Reshaping a nanobody against a Eubacteriales serine kinase

The target was a serine kinase from Eubacteriales, or possibly one domain of it: MASVTIRLNSIGEVKEFNRIAATVPGDVDLHSGRYCVDAKSIMGIFALNLARELTVDSPTLSEEELHKKFAAFLAD

The starting design was a 124-residue nanobody: QVQLVESGGGSVQAGGSLRLSCAASGSPLSDLFTAWFRQAPGKGREGVAVIDDRPNYADAVKGRFTISQDNAKNTLYLQMNSLKPEDTAMYYCAAGTDDSRITGSNFSELMAYWGQGTQVTVSS

The two are predicted to dock like this:
């Protein structure tokens, strides 16, 4: 299970993140603390507390691939 | 100044249908991120449906509700079929923009513009 830490700072960034997640084979999970949602569901994403760092998990991508896919959102 | 006005609420028996409308002025809906929310008595506002590139729904309403947008009429719709008593709530039209910064902890806080709400009551 590869993971990467991100931030989503605007509605526009949420929309782009969701679009990219849809291109990833298999499940993509987005975590805000202990809460977890399907990153392929934009309603799910908006249900999280987005005013903090988030974690993206993928069972299908390597850590390198995951970083590359979500490079625009990487937390510092 | 963006204004949103809902209509189409009312009382129906379980299994019935209603169509909600949200007339927008001050900005084209095509420039906005638009959504329907609802609030049942004693509960917080919850997202029901959003429309972006494609519609997306809360699990509780999937298969029963359809969000749509008529850009020529600048109007957002929520078609509500197979209504249940649990759907009883005040329904709100809401909108934000792509530039809306995420500074709050929940979805309703991202919306800059709200309608007055329209009541939907479903009796068993």
């Amino acid at each position: 299970m590869a993971s990467v830490t991100i931030r989503l700072n605007s509605i526009g960034e949420v929309k782009e993140f969701n679009r990219i997640a849809a291109t990833v084979p298999g499940d993509v999970d987005l975590h805000s603390g202990r809460y977890c949602v399907d990153a392929k569901s934009i309603m799910g994403i908006f249900a999280l507390n987005l005013a903090r760092e988030l974690t993206v998990d993928s069972p299908t991508l390597s850590e390198e691939e995951l970083h590359k896919k979500f490079a625009a959102f990487l937390a510092d | 100044q963006v204004q949103l006005v809902e209509s189409g609420g009312g009382s129906v028996q379980a299994g019935g249908s209603l169509r909600l409308s949200c007339a927008a002025s001050g900005s084209p809906l095509s420039d906005l991120f638009t959504a329907w929310f609802r609030q049942a008595p004693g509960k917080g506002r919850e997202g029901v449906a959003v429309i972006d590139d494609r519609p997306n729904y809360a699990d509780a309403v999937k298969g029963r509700f359809t969000i749509s947008q008529d850009n020529a009429k600048n109007t957002l719709y929520l078609q509500m079929n197979s209504l249940k008593p649990e759907d009883t709530a005040m329904y709100y039209c809401a909108a934000g923009t792509d530039d809306s910064r995420i500074t709050g902890s929940n979805f309703s806080e991202l919306m800059a513009y709200w309608g007055q709400g329209t009541q939907v009551t479903v009796s068993s």

All structures and outcomes here came from computer prediction, and no binding was measured in the lab. Residues are numbered sequentially along each chain, not by an antibody scheme.

The nanobody sat across two helical stretches of the target and the loops beside them. Its CDR3 ran along the target's Asn9 to Gly12, pairing backbone with backbone, while its Phe33, Phe107 and Leu110 covered a hydrophobic patch formed by the target's Ile11, Met43 and Phe46. CDR2 lay against the target's Ile42 and Met43, and the binder's Asp52 and Asp98 both formed salt bridges with the target's Lys15. Each mutant was made from the running best, initially this design, and compared with it.

1. Asp52→Tyr/Ser105→Tyr. In CDR2, Asp52 had paired with the target's Lys15, and in CDR3, Ser105 had touched the target's Asn49. The mutant ranked lower. It could not be placed on the target with confidence. Two large rings may have been hard to accommodate, but neither was tested alone.

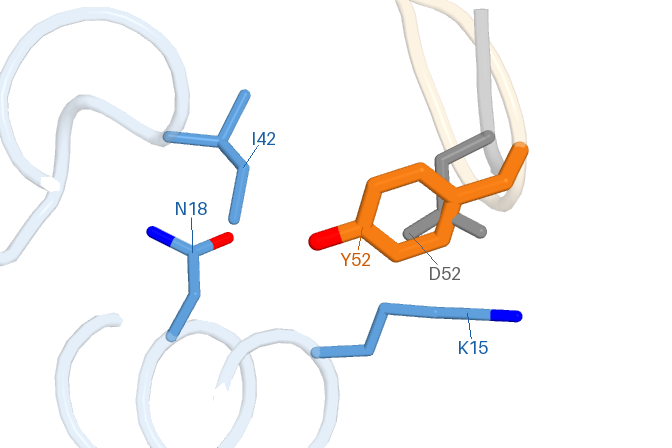
Asp52→Tyr near the target's Lys15, Asn18 and Ile42, with the old side chain gray, the new one orange and target residues blue. Here and below, any dashes link polar atoms that lie close in one sampled model; a bond that most other predictions lack is treated as absent in the text.

2. Ala58→Phe/Ser100→Asn. Ala58 in CDR2 had only grazed the target's Met43, while Ser100 in CDR3 had rested against the target's Ile11 and hydrogen-bonded to it through the backbone. This pair ranked below the running best. No reliable pose emerged, so there were no contacts to show which enlargement was the trouble.

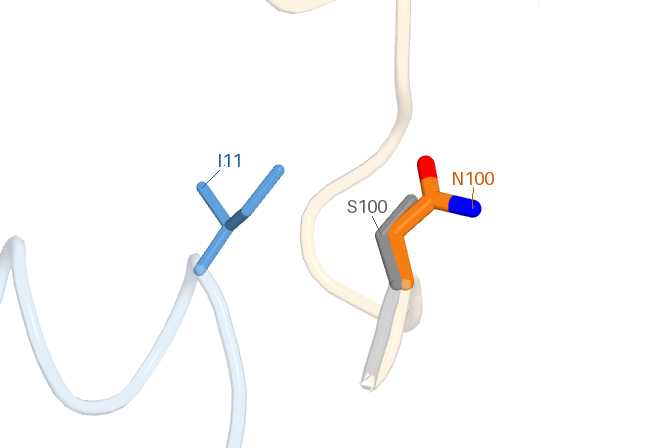
Ser100→Asn beside the target's Ile11.

3. Phe107→Leu. This CDR3 ring had lain against the target's Met43 and Phe46. With leucine, the design ranked lower, and its position on the target became uncertain. Leucine is also hydrophobic, so the patch probably called for the size or flat face of a ring here.

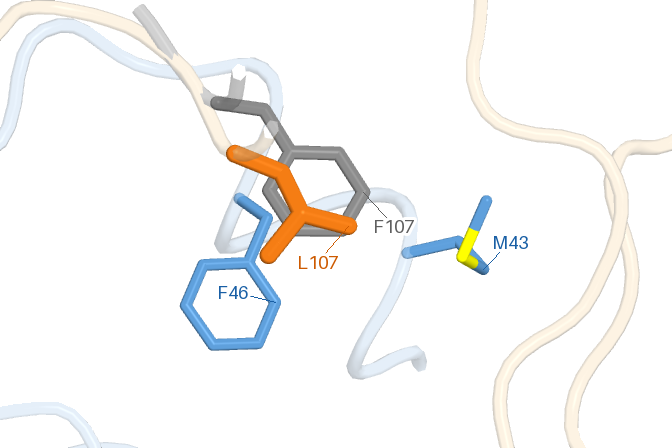
Phe107→Leu with the target's Met43 and Phe46.

4. Leu110→Phe. The CDR3 leucine had contacted the target's Ile11 and Phe46. The mutant ranked higher and became the running best. Phe110 kept the same partners, perhaps filling the space between them more fully. Elsewhere, the binder's Asn56 gained a hydrogen bond to the target's Ser41, and Phe107 lost contact with the target's Met43.

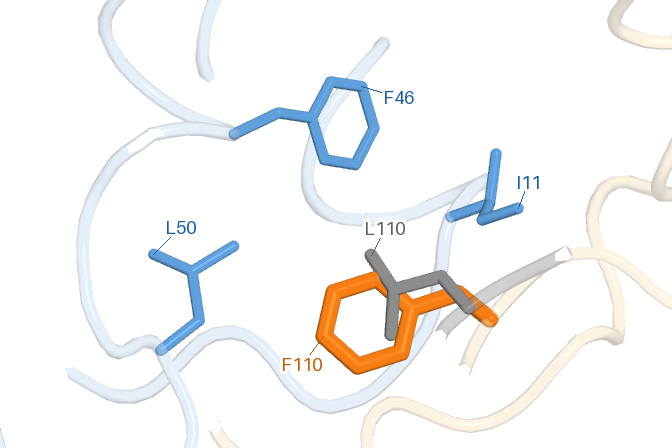
Leu110→Phe among the target's Ile11, Phe46 and Leu50.

5. Ile102→Asn/Phe110→Val. Ile102 in CDR3 had nestled against the target's loop residues Asn9, Ser10 and Leu50, with a backbone hydrogen bond to Asn9. Phe110 had covered the target's Ile11 and Phe46. The result was a lower ranking. Asn102 added a hydrogen bond to the target's Leu50 backbone but let go of Ser10, Val110 kept its partners, and the binder's Asn56 lost its bond to Ser41. Both substitutions removed hydrophobic surface, which the new polar contacts apparently did not repay.

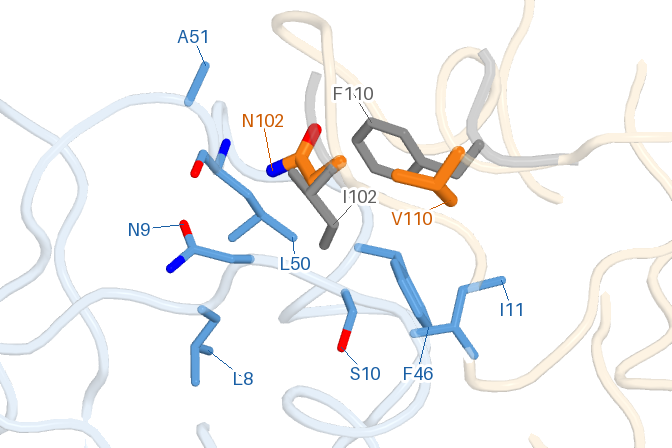
Ile102→Asn/Phe110→Val with the target's Leu8 to Ile11, Phe46, Leu50 and Ala51.

6. Arg101→Ile/Ile102→Tyr. Arg101 in CDR3 had merely brushed the target's Asn9 and Ser10, which Ile102 contacted along with Leu50. This mutant ranked lower. Ile101 stayed peripheral, while Tyr102 kept the backbone bond to Asn9 but shifted its packing to Leu50 and Ala51 and hydrogen-bonded to the Leu50 backbone. The binder's Ser105 and Asn56 each lost a contact, although Phe110 gained some, suggesting that the interface had rearranged without fitting better.

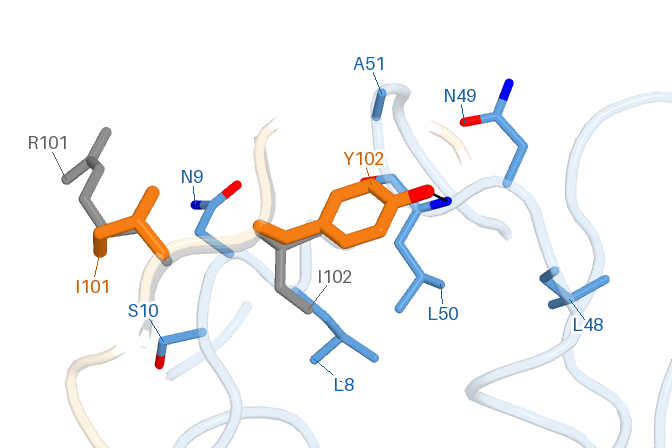
Arg101→Ile/Ile102→Tyr beside the target's Leu8 to Ser10 and Leu48 to Ala51.

7. Asp98→Asn. This CDR3 aspartate had formed a backbone hydrogen bond with the target's Gly12 and a salt bridge with Lys15. The ranking was essentially unchanged, and the running best stayed. Asn98 kept the Gly12 bond and replaced the salt bridge with a hydrogen bond to Lys15. A neutral polar group of the same shape seemed to be enough.

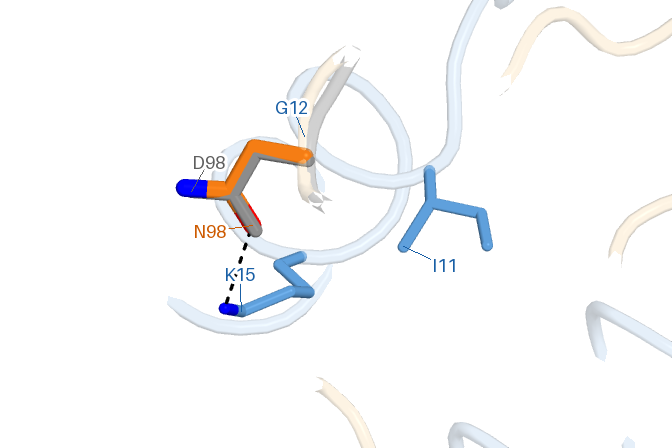
Asp98→Asn with the target's Ile11, Gly12 and Lys15.

8. Asp52→Leu/Ser100→Asn. Asp52 had been paired with the target's Lys15, and Ser100 had leaned on the target's Ile11. Together the substitutions ranked lower. Leu52 reached the target's Lys15, Ile42 and Phe46, and the binder's Asp53 picked up a salt bridge to Lys15. However, Asn100 kept only its backbone bond, Phe33 lost the target's Phe46, and Asn56 lost its hydrogen bonds to the target's Ser41 and Met43. Leucine may have crowded its neighbours, though Asn100 could share the blame.

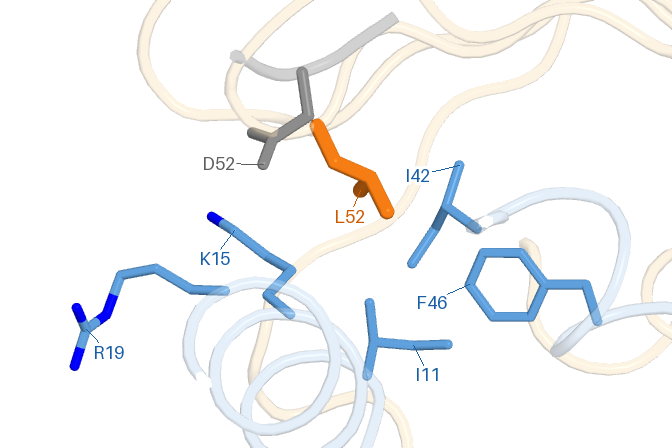
Asp52→Leu among the target's Ile11, Lys15, Arg19, Ile42 and Phe46.

9. Ser100→Asn/Ile102→Met. These CDR3 residues had made backbone bonds to the target's Ile11 and Asn9, with Ile102 also resting on Asn9, Ser10 and Leu50. The mutant came out lower in the ranking. Both backbone bonds survived, Met102 moved from Asn9 and Ser10 toward Leu50 and Ala51, and the binder's Phe107 and Phe110 gained contacts. That shift might have mattered, but the contacts offered no clear explanation.

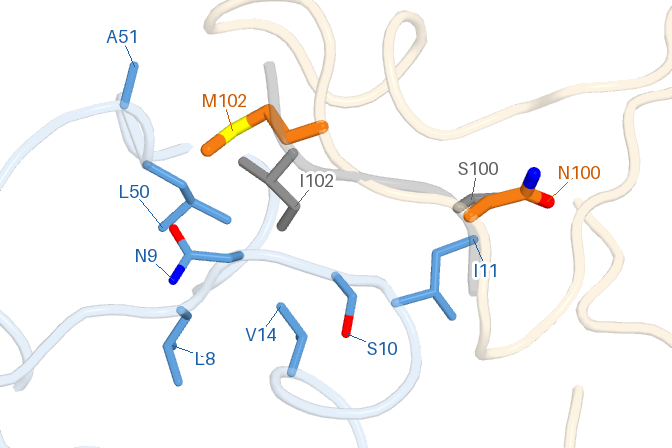
Ser100→Asn/Ile102→Met with the target's Leu8 to Ile11, Val14, Leu50 and Ala51.

10. Phe107→Val/Met111→Glu. In CDR3, Phe107 had rested on the target's Phe46, and Met111 had lightly touched the target's Ile11. This mutant ranked far lower. It had no trustworthy pose. Losing the ring had already hurt in mutant 3, and a charge beside the hydrophobic patch may have added to the cost.

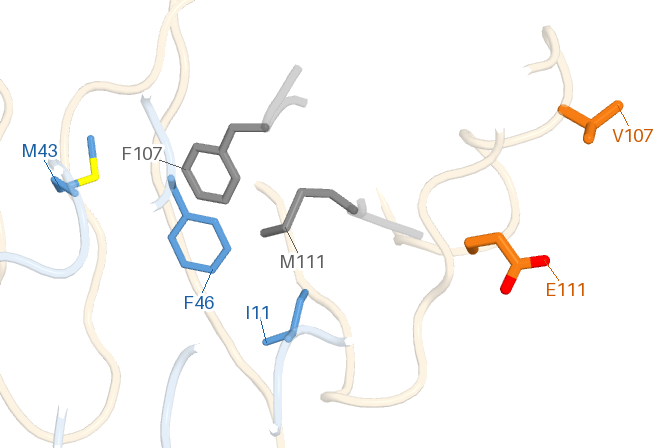
Phe107→Val/Met111→Glu laid onto the earlier design's pose, with the target's Ile11, Met43 and Phe46.

11. Asp98→Glu/Ser100→Leu. Asp98 had engaged the target's Gly12 and Lys15, and Ser100 the target's Ile11. The ranking fell a long way. The prediction did not settle on a dependable arrangement. Glutamate preserved the charge, so a likelier problem was extra length or bulk, at either position, where the two backbones ran close together.

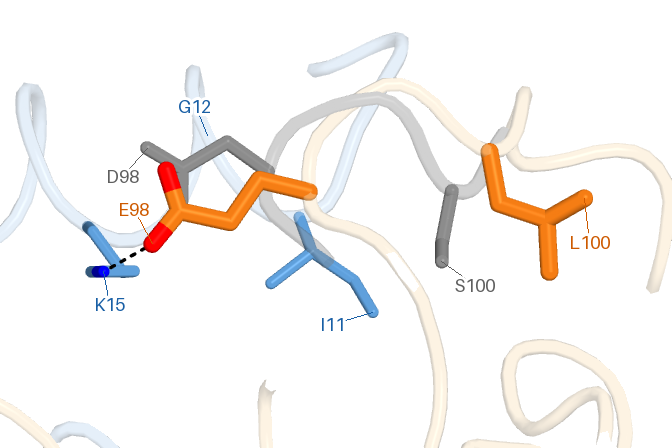
Asp98→Glu/Ser100→Leu near the target's Ile11, Gly12 and Lys15.

12. Tyr57→Arg. This CDR2 tyrosine had made only glancing contact with the target's Met43. The mutant ranked about level with the running best and was not kept. Arg57 formed salt bridges with the target's Asp27 and Asp29 and touched Asp38, but the binder's Asp52 lost the target's Lys15, and contacts around the target's Ile42 were reshuffled. Gains and losses may have cancelled.

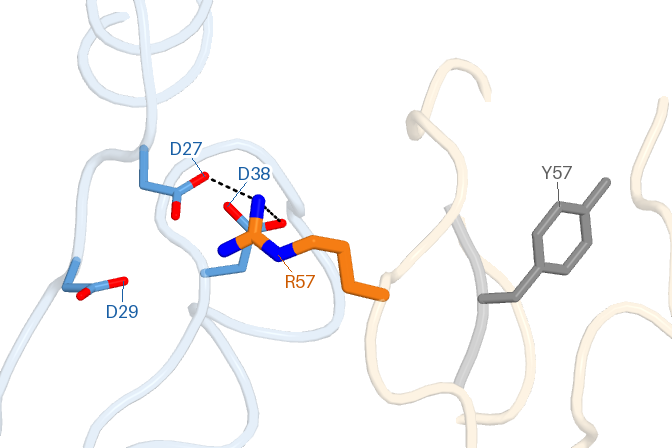
Tyr57→Arg with the target's Asp27, Asp29 and Asp38, the old binder laid onto the new pose.

13. Asp52→Trp/Asp98→Val. Both aspartates had formed salt bridges with the target's Lys15. Replacing them gave a lower ranking. Trp52 spread over the target's Ile11, Val14, Lys15, Ile42 and Phe46 and hydrogen-bonded to Asn18, while Val98 held only Gly12. As in mutant 8, the binder's Asn56 lost its hydrogen bonds. The larger footprint probably could not offset that loss and the removal of both charged partners of Lys15.

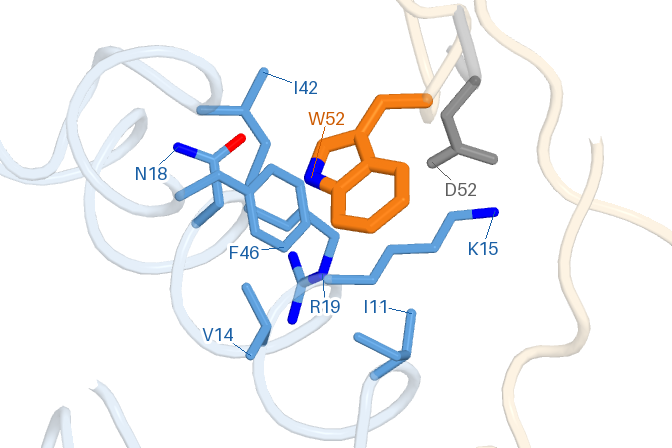
Asp52→Trp among the target's Ile11, Val14, Lys15, Asn18, Arg19, Ile42 and Phe46.

14. Arg54→Lys/Asn56→Asp. In CDR2, Arg54 had skimmed the target's Asn18, Ala22 and Lys40. Asn56 had lain against the target's Ile42 and Met43, hydrogen-bonding to Ser41 and the Met43 backbone. The mutant ranked far higher and became the running best. Lys54 hardly touched the target, while Asp56 kept the old contacts and added a bond to the Ile42 backbone. Backbone NH groups at the start of a helix often welcome a carboxylate, which is a plausible explanation, although the two substitutions were never separated.

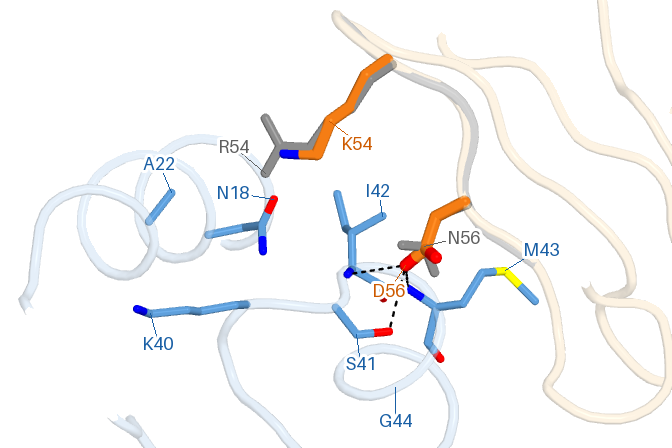
Arg54→Lys/Asn56→Asp with the target's Asn18, Ala22 and Lys40 to Gly44.

15. Asp98→Pro. The aspartate had held the target's Gly12 and Lys15. Proline ranked lower. The backbone bond to Gly12 persisted, but the packing there and the salt bridge disappeared. Unlike the tolerated asparagine, proline offered Lys15 no polar group, and its rigid ring may also have strained the loop.

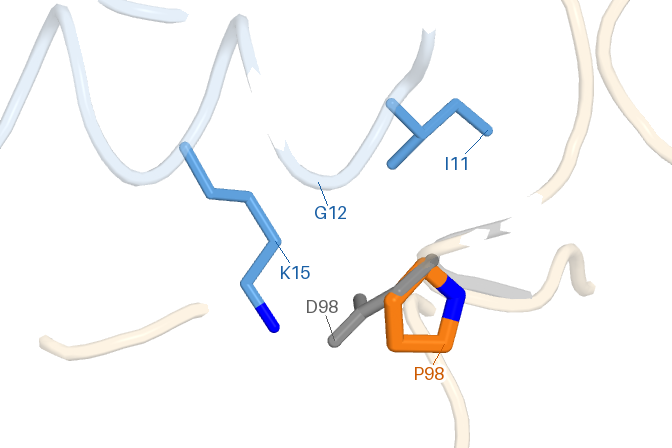
Asp98→Pro beside the target's Ile11, Gly12 and Lys15.

16. Asp52→Thr. Asp52 had touched the target's Lys15 and formed a salt bridge with it. The ranking barely moved, so aspartate stayed. Thr52 kept the contact without the salt bridge. That charge thus looked dispensable with Asp98 present, and the earlier mutants at position 52 may have suffered from bulk or from their accompanying substitutions.

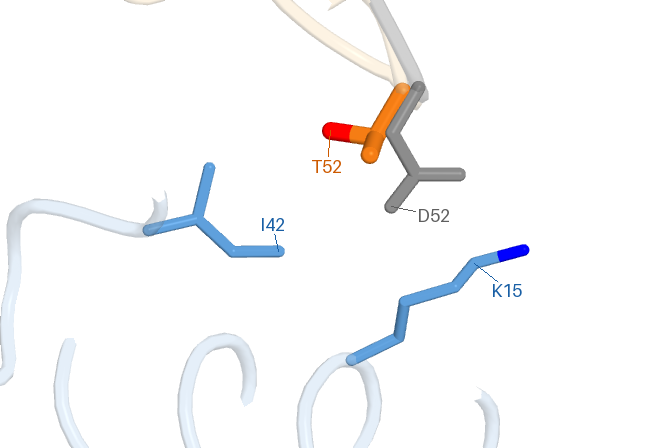
Asp52→Thr with the target's Lys15 and Ile42.

17. Gly96→Val/Phe110→Leu. Gly96 in CDR3 had scarcely reached the target's Ile11, while Phe110 had covered Ile11 and Phe46. This combination ranked higher and was carried forward. Val96 now pressed against Ile11, and the restored Leu110 kept both partners. The binder's Asp98 gained a backbone bond to Ile11, and Ile102 reached Ile11 and Ala51, though Ser100 lost its packing. Valine may have filled a gap and made a ring at 110 unnecessary, but it was not tested alone.

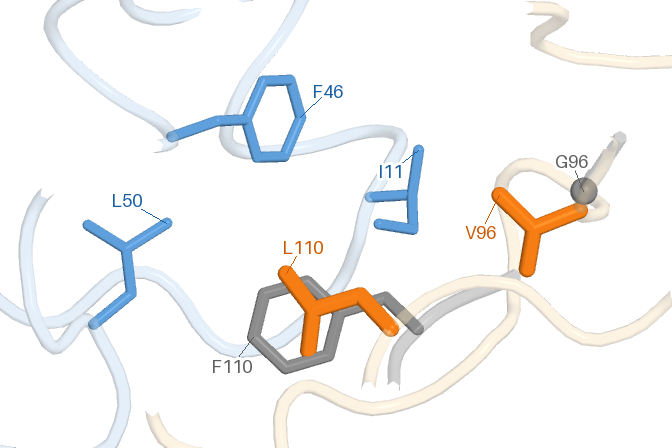
Gly96→Val/Phe110→Leu with the target's Ile11, Phe46 and Leu50.

18. Asp53→Ala/Ile102→Tyr. Asp53 in CDR2 had formed a salt bridge with the target's Arg19. Ile102 had contacted the target's Asn9 to Ile11, Leu50 and Ala51. The mutant ranked much lower. Ala53 made no lasting contact, and Tyr102 exchanged the backbone pairing with Asn9 for a bond to the Leu8 backbone, losing Ile11 and Ala51. The binder's Asp98 also lost its bond to Ile11. Either the missing salt bridge or the disturbed CDR3 could have been responsible.

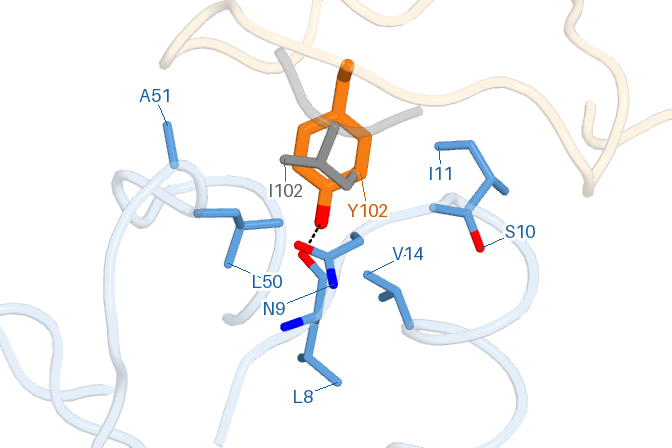
Ile102→Tyr with the target's Leu8 to Ile11, Val14, Leu50 and Ala51.

19. Asp56→Pro. Asp56 had hydrogen-bonded to the target's Ser41 and to the backbone of Ile42 and Met43. This substitution ranked far below the running best. Pro56 merely touched Ile42, the binder's Asp52 lost the target's Lys15, and Ile102 lost the target's Ile11. Proline's side chain cannot make those hydrogen bonds, which appeared to anchor CDR2, and it may also have distorted the loop.

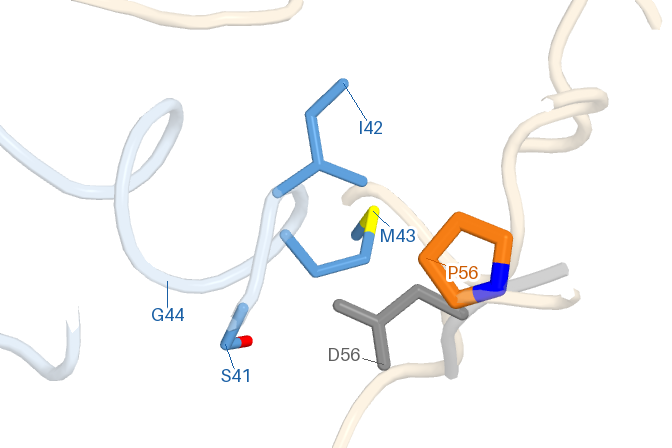
Asp56→Pro beside the target's Ser41, Ile42, Met43 and Gly44.

The best design overall was mutant 17, which differed from the start by Arg54→Lys/Asn56→Asp/Gly96→Val. It ranked far higher than the starting design, and its interface was predicted with confidence.

Its sequence was: QVQLVESGGGSVQAGGSLRLSCAASGSPLSDLFTAWFRQAPGKGREGVAVIDDKPDYADAVKGRFTISQDNAKNTLYLQMNSLKPEDTAMYYCAAVTDDSRITGSNFSELMAYWGQGTQVTVSS

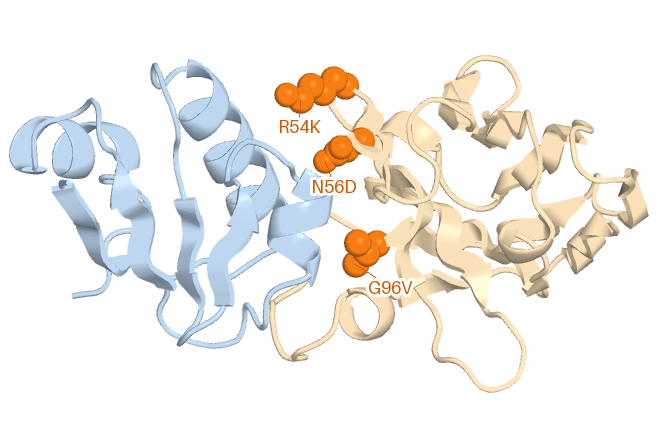
The final complex, with the target pale blue, the binder pale orange and the side chains that differ from the start as orange spheres.

For this target, the predictions favored a binder that covered Ile11 and Phe46 with hydrophobic side chains. The nanobody did so with Phe33, an aromatic ring at 107, and either phenylalanine at 110 or leucine there together with Val96. They also favored a short hydrogen-bond acceptor at binder position 56, aspartate in the best design, facing the target's Ser41 and the backbone of Ile42 and Met43.

Along the target's Asn9 to Gly12, the preferred designs kept CDR3's backbone pairing, with a small Ser100 and a branched Ile102, although replacements for those two were only tried alongside other substitutions. Near the target's Lys15, small polar residues fared best: aspartate or asparagine at binder position 98, and aspartate or threonine at 52, with either charge dispensable on its own. The binder's Asp52 and Asp53 also paired with the target's Arg19 in the final design.

The predictions disfavored proline at 56 or 98, loss of the ring at 107, and combinations that put larger side chains at 52, 100 or 102. New contacts brought no predicted benefit when they cost the hydrogen bonds to the target's Ser41 and Met43.